Q: The target is an AraC-type helix-turn-helix protein from an unclassified Dehalobacter: MMSLLECFIVKINKQSSPEEIIIQMVEISKVFTHAVSVLTCKEFSIHINRALQYIKRYYAEKITLNQLARYLSLSPSYLSSQINKETHLTLAGNINKIRIEQSKDLLLNSNKPIKEIADAVGYNYQNHFNSIFKGIVGMTPLEFRKKGS

The starting binder is a nanobody, numbered sequentially along its chain: QVQLQESGGGLVQAGGSLRLSCAASERIDDLAVIGWFRQGPGKEREFAAAIRISRDRTYYADSVKGRFTISRDNDKNTVYLQMNSLKPDDTAVYYCAAIRPYRPYFSYDQSSYDYWGQGTQVTVSS

Computed backbone of the complex, before any changes:
């Protein structure tokens, strides 16, 4: 934000005519409005923000669409469509994303067996964890541990 | 903030059975794990059994597998440890413990547990 303003101040100083200054100020307003819009677009709707916070807090637990919808006072179908629309992922996809991100720290900063890390982040089966991890990260949990240690 | 109260301990003959109870001061649905640890005479505290509440998944130490069963009653906010085919080596103070769901955790690792009961004595005579 600040470096954006500094760039436009320098650009205005290069303009010599009142008409050019007005054009530049209009352009600065558009860039600033877009930057605010991008920052706001990174903030999800209130319902989806609450959904993502719930997932971030409870990712190691079983989370069902019906339970989350009840928590948010939404219908399950509406919640499912809005999650997909705003995050471009299913509920399961959002849960998996958070679980895999949380597992990286355990992989790098502990000597726990992979099976136990899978259980700790919410997976009942190591082969499922391995598959999801490889799909998101591009390598197996064991490979990730070896490269990052 | 979570209070855990064990009950059901006592003296029992080898081969007998006991049922331990752990009553929680909060809804057990708000907890991630409730588990049992035990400390025998002159020994360090060790994992016995645990249940992950939301996934209804149970965990047992090898020394108790097949003999102990952990279960829950949500209406009473209580977790039970049914101990069958008891041996003198099962003599210990049994502690109930709980984990909140705010972080990754290992159900067998006592350092993962946030809240602890005061313990109940189980004595198995020969």
């Amino acid at each position: 934000m600040m470096s954006l303003l500094e760039c436009f101040i320098v650009k205005i100083n290069k303009q010599s005519s009142p008409e050019e200054i007005i054009i530049q100020m209009v352009e600065i307003s558009k860039v600033f409005t877009h930057a605010v819009s991008v920052l706001t677009c990174k903030e999800f709707s209130i319902h989806i923000n609450r959904a993502l916070q719930y997932i971030k807090r409870y990712y190691a637990e079983k989370i069902t669409l019906n339970q989350l919808a009840r928590y948010l006072s939404l219908s399950p179908s509406y919640l499912s469509s809005q999650i997909n629309k705003e995050t471009h992922l299913t509920l399961a996809g959002n849960i998996n994303k958070i679980r895999i991100e949380q597992s990286k720290d355990l992989l790098l900063n502990s000597n726990k067996p992979i099976k136990e890390i899978a259980d700790a982040v919410g997976y009942n089966y190591q082969n499922h964890f391995n598959s999801i991890f490889k799909g998101i990260v591009g390598m197996t949990p064991l490979e990730f541990r070896k490269k990052g240690s | 903030q979570v209070q855990l109260q064990e009950s059901g301990g006592g003296l029992v003959q080898a081969g007998g059975s006991l049922r331990l109870s752990c009553a929680a001061s909060e809804r057990i649905d708000d907890l991630a794990v409730i588990g049992w640890f035990r400390q025998g005479p002159g020994k360090e505290r060790e994992f016995a059994a645990a249940i992950r509440i939301s996934r209804d998944r149970t965990y047992y130490a090898d020394s108790v597998k097949g003999r102990f069963t952990i279960s829950r009653d949500n209406d009473k906010n209580t977790v039970y440890l049914q101990m069958n085919s008891l041996k003198p080596d099962d003599t210990a103070v049994y502690y109930c413990a709980a984990i909140r769901p705010y972080r990754p955790y290992f159900s067998y690792d006592q350092s993962s547990y946030d809240y602890w009961g005061q313990g109940t004595q189980v004595t198995v005579s020969s």

A: All structures and outcomes here are computed predictions, not experimental measurements.

Q: The binder's Arg57, in CDR2, salt-bridges target Asp119 and hydrogen-bonds to Asn124. Its Pro104, in CDR3, rests on target Leu106 and Ala120. Weaker or stronger: the binder with R57Q and P104L?

A: Much weaker, by prediction, with no reliable docking geometry. Losing a positive charge and a loop-stiffening proline could each contribute.

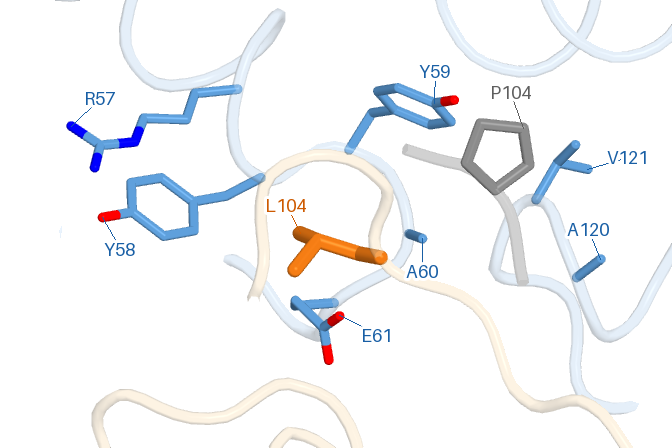
P104L is overlaid on the parent's pose near target Ala120 and Val121, with the old side chain gray, the new one orange and the target blue. Each close-up shows one of several predicted models, with close polar atoms joined by dashes; some don't hold up in repeat predictions, and the text doesn't count them.

Q: Binder Tyr102 hydrogen-bonds to target Arg57, while Phe106 lies against target Leu106, Lys112, Glu116, Ile117 and Ala120. Is the Y102D, F106E mutant worse than the parent?

A: Yes, it is predicted to be far worse, and its placement is uncertain. Glutamate probably suits that largely greasy patch poorly, especially beside target Glu116.

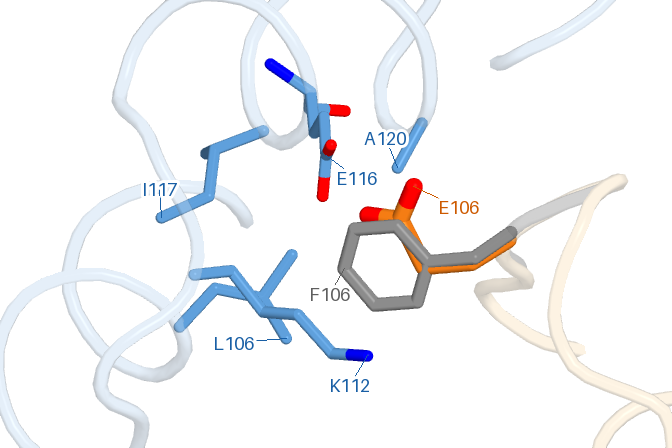
F106E is overlaid on the parent's pose among target Leu106, Glu116 and Ile117.

Q: Suppose Y102G and Q110L are introduced, removing the ring against target Arg57 and changing a CDR3 residue with no steady contact. What happens to binding?

A: It is predicted to improve greatly, and this mutant becomes the parent. Gly102 forms a backbone hydrogen bond with target Arg57, binder Pro104 reaches target Val121, and binder Tyr105 bonds to the backbone of target Ala120. Glycine may let the loop settle closer, though Leu110, still without steady contact, could contribute.

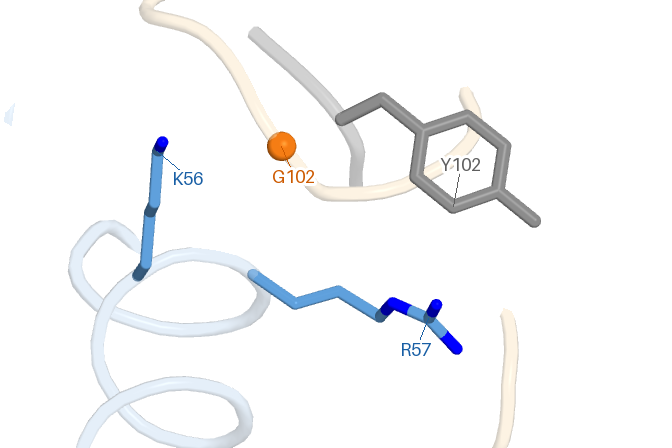
Y102G is shown beside target Lys56 and Arg57.

Q: Binder Phe106 covers the patch around target Leu106, and Tyr108 hydrogen-bonds to target Glu116. Weaker or stronger with F106M and Y108F?

A: Much weaker, the prediction says. Met106 touches Ile117 but misses Leu106, and Phe108 meets Glu116 without a hydrogen bond. The flexible methionine, the missing hydroxyl or both may be responsible.

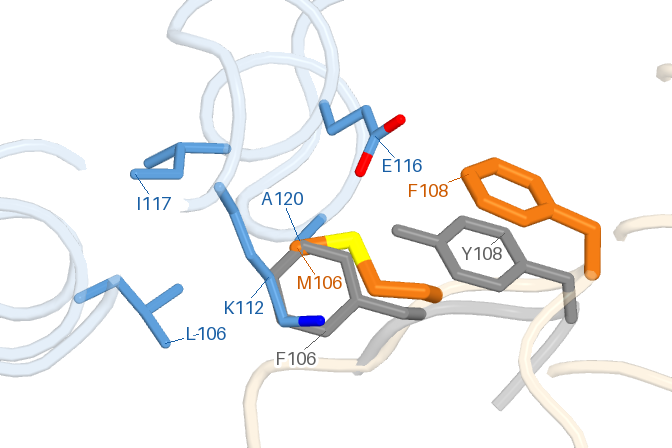
F106M and Y108F are shown near target Leu106, Glu116 and Ile117.

Q: Binder Arg55 hydrogen-bonds to target Gly122 and Asn124, close to the like-charged Arg99. Gly102 bonds to target Arg57, and Phe106 covers its patch. Is the R55W, G102F, F106Y mutant worse?

A: Yes, its predicted binding is worse. Trp55 shifts to target Ala60, Glu61 and Lys62, Phe102 trades the backbone bond for packing, and Tyr106 misses Leu106. These losses seem to outweigh any relief of charge repulsion.

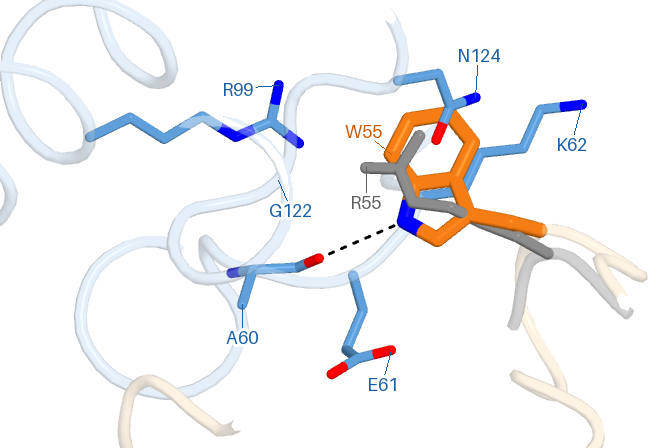
R55W is shown among target Glu61, Lys62, Gly122 and Asn124.

Q: Binder Ser54 sits against target Glu61 and Lys62, Arg57 pairs with target Asp119, and Phe106 meets the greasy patch. What would S54D, R57K and F106E do?

A: Binding would probably weaken sharply, and no dependable pose emerges. The new acids would likely face target Glu61 and Glu116, which may mask any effect of the lysine.

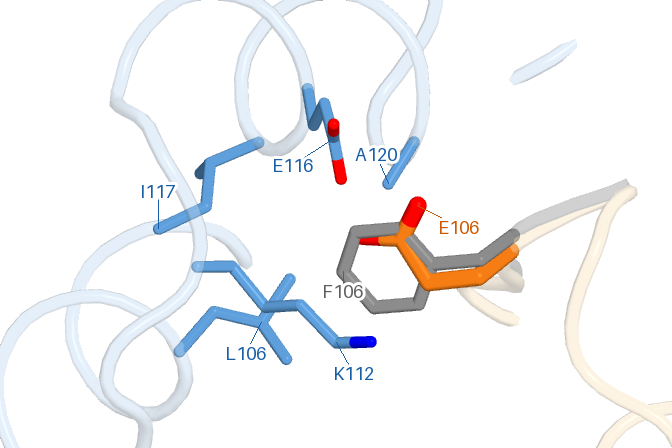
F106E is superposed on the parent's pose near target Lys112, Glu116 and Ala120.

Q: Binder Pro101 leans on target Arg57 and Tyr58, Gly102 bonds to that arginine, and Tyr105 bonds to target Glu61 and Ala120. Weaker or stronger with P101F, G102S and Y105K?

A: Much weaker, as modelled. Phe101 loses Tyr58, Ser102 turns to Glu61, and Lys105 only grazes Ala120. Binder Arg52 also loses its salt bridge to target Asp119, although Arg55 gains one. Reshaping CDR3 may disturb the wider fit.

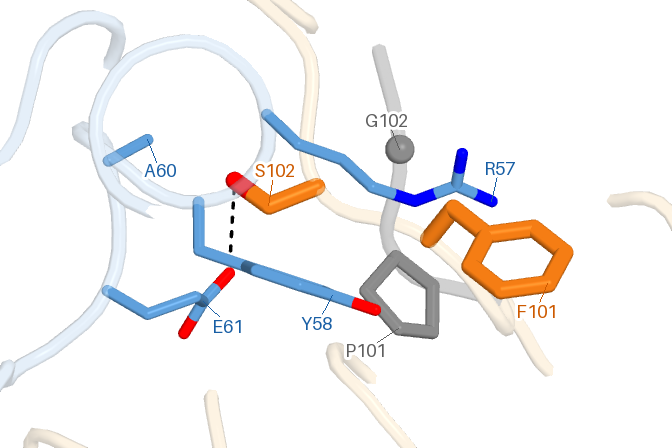
G102S and P101F are shown near target Arg57, Tyr58 and Glu61, with the parent overlaid on the new pose.

Q: Binder Arg57 holds target Asp119 and Asn124, while Ile99 and Ser107 in CDR3 make no steady contact. Is the R57K, I99A, S107V mutant worse?

A: No, it is predicted to be better, and it becomes the parent. Lys57 keeps the salt bridge and bonds to Asn124's backbone, while binder Ser54 regains a hydrogen bond to target Glu61. Ala99 and Val107 stay off the target but might shape the loop, so no single swap earns the credit.

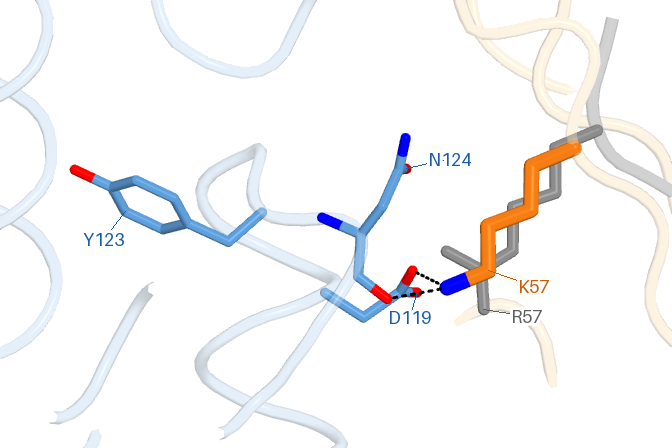
R57K is shown with target Asp119, Tyr123 and Asn124.

Q: Binder Pro104 contacts target Leu106 and Ala120, Tyr105 now just brushes Ala120, and Asp109 salt-bridges target Lys112. Suppose P104F, Y105V and D109E go in?

A: Probably little change in binding, so the parent stays. Phe104 spreads over target Tyr59, Gln102, Leu106 and Val121, and Val105 still only brushes Ala120. Glu109 keeps the bridge but nears target Glu116, while binder Phe106 loses Ile117. Gains and losses may cancel.

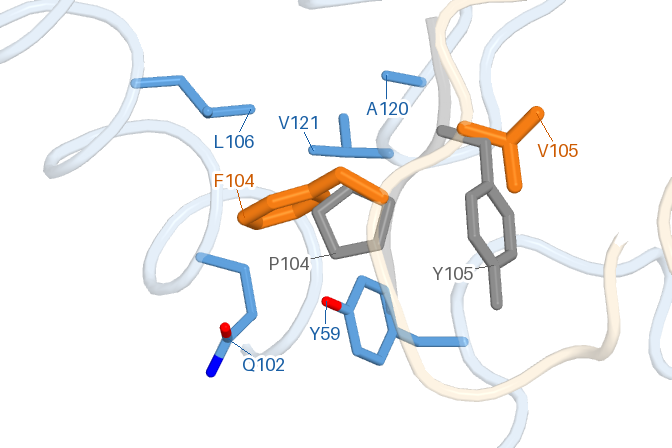
P104F and Y105V are shown near target Tyr59, Leu106, Ala120 and Val121.

Q: Binder Ala32, in CDR1, grazes target Glu61. Arg52 salt-bridges target Asp119, and Ser54 hydrogen-bonds to target Glu61 and Lys62. Weaker or stronger with A32G, R52N and S54Q?

A: Much weaker in the prediction. Gly32 has no steady contact, Asn52 leaves Asp119, and Gln54 touches Glu61 without serine's hydrogen bonds. New CDR3 contacts apparently cannot replace those polar anchors.

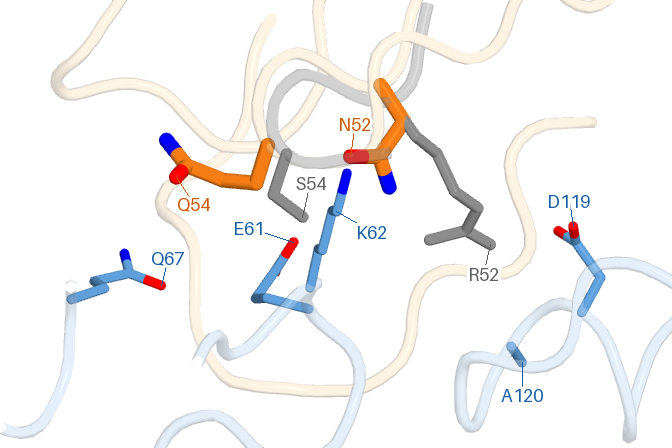
S54Q and R52N are shown near target Glu61, Lys62 and Asp119.

Q: Binder Lys57 pairs with target Asp119, and Phe106 spans the patch from target Leu106 to Ala120. Is the K57R, F106S mutant worse?

A: Yes, it is computed to be worse. Arg57 contacts Asn124 without the salt bridge, and Ser106 only skims target Lys112 and Glu116. Serine is probably too small and polar to cover the patch.

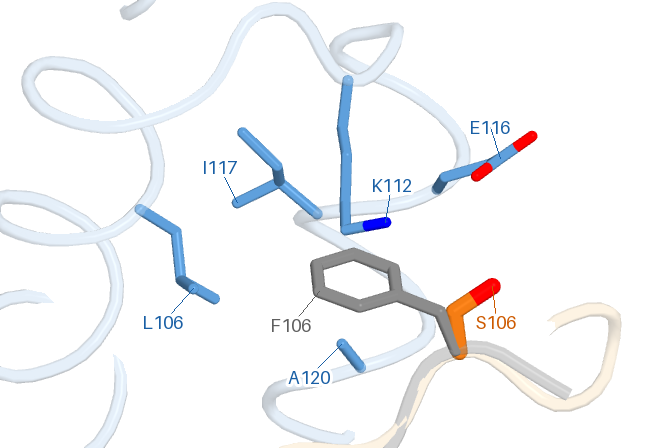
F106S is shown facing target Leu106, Lys112 and Glu116.

Q: Binder Arg52 and Asp109 bridge to target Asp119 and Lys112 respectively, and Phe106 covers the patch. What happens with R52K, F106L and D109T?

A: Binding is expected to fall steeply. Lys52 keeps its bridge, but Thr109 offers only a hydrogen bond, and the new leucine misses target Leu106 and Ile117. Hydrophobicity alone may not replace the ring's reach, though the lost charge pair could also matter.

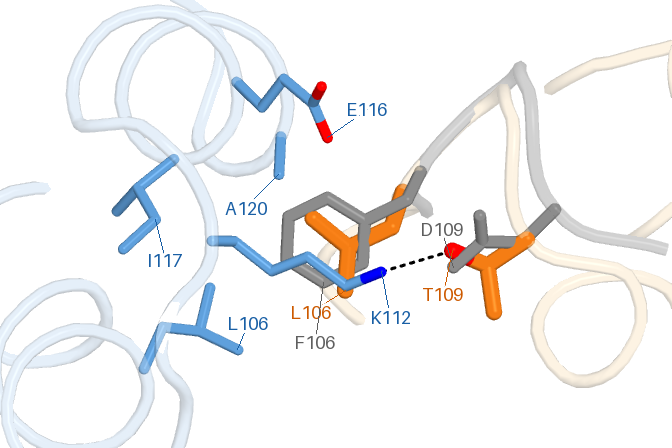
F106L and D109T are shown near target Leu106, Lys112 and Ile117.

Q: Binder Ala32 grazes target Glu61, Ser54 bonds to target Glu61 and Lys62, and Phe106 lies on the patch. Weaker or stronger with A32I, S54F and F106S?

A: Predicted to be much weaker. Ile32 and Phe54 press on Glu61 without hydrogen bonds, with Phe54 also reaching target Tyr58. Ser106 bonds to Glu116 but abandons the packing. This plausibly mismatches both sites, putting greasy groups by a charge and a polar one by the patch.

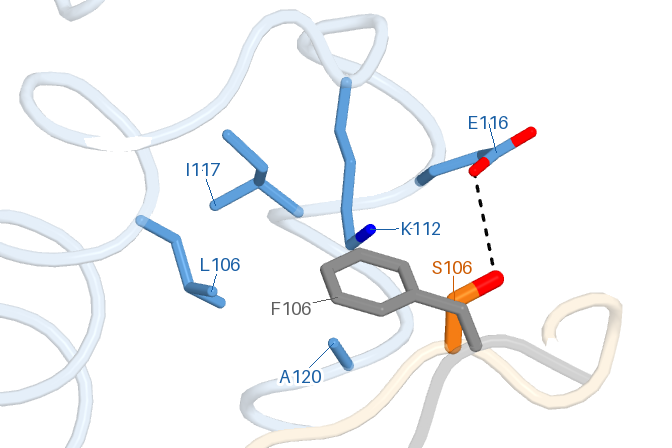
F106S is shown with target Glu116, Ile117 and Ala120.

Q: Binder Lys57 holds target Asp119 and Asn124, and Val107 has no steady contact. Is the mutant with the reversions K57R and V107S worse?

A: Yes, far worse by prediction. Arg57 keeps both interactions, Ser107 stays off the target, and hydrogen bonds even appear elsewhere. The contacts don't explain this drop.

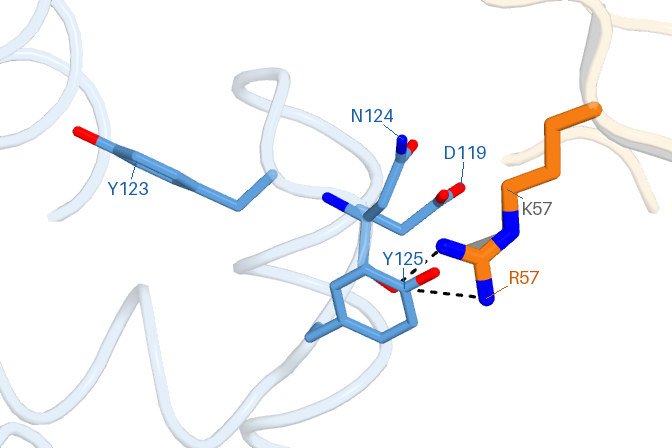
K57R is shown beside target Asp119 and Asn124.

Q: Binder Gly102 now only brushes target Arg57, and Asp109 pairs with target Lys112. Suppose G102Y and D109S are introduced?

A: Binding would probably weaken. Tyr102 hardly meets Arg57 either, and Ser109 loses steady contact. The missing salt bridge is a plausible cause, though glycine's flexibility may also count.

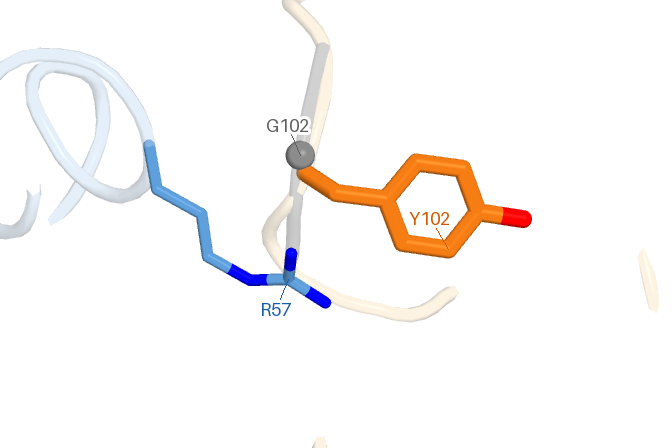
G102Y is shown next to target Arg57.

Q: Which design is best overall?

A: The one carrying Y102G, Q110L, R57K, I99A and S107V, predicted to bind far better than the start, with a confidently modelled interface: QVQLQESGGGLVQAGGSLRLSCAASERIDDLAVIGWFRQGPGKEREFAAAIRISRDKTYYADSVKGRFTISRDNDKNTVYLQMNSLKPDDTAVYYCAAARPGRPYFVYDLSSYDYWGQGTQVTVSS

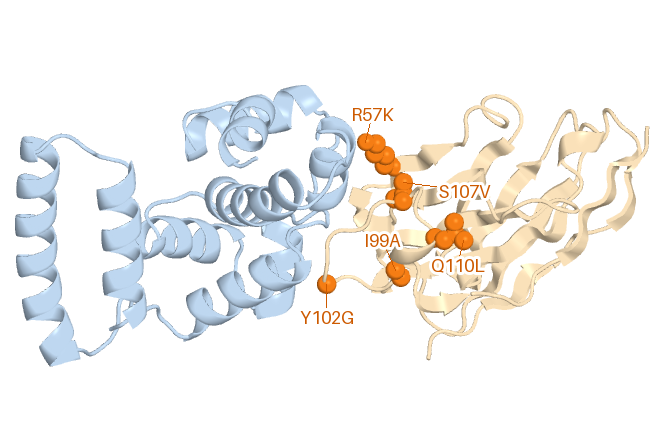
The final complex has the target in pale blue and the binder in pale orange, with orange spheres marking side chains that differ from the start.

Q: What does this target want from a binder?

A: The predictions favor positive CDR2 side chains around target Asp119: binder Arg52, Arg55 and Lys57, supported by a hydrogen bond from Tyr59. They also favor a small, polar Ser54 beside target Glu61 and Lys62.

In CDR3, they favor Phe106 on the patch around target Leu106, Ile117 and Ala120, Tyr108 against target Glu116, and an acid at 109 for target Lys112. Pro101 supplies packing, 104 accommodates proline or phenylalanine, and 102 does best as glycine. Ala99, Val107 and Leu110 are worth keeping despite lacking steady contacts.

Avoid replacing Phe106, adding bulk or negative charge at 54, or neutralizing the salt bridges. Since every mutant combines swaps, these preferences remain inferences.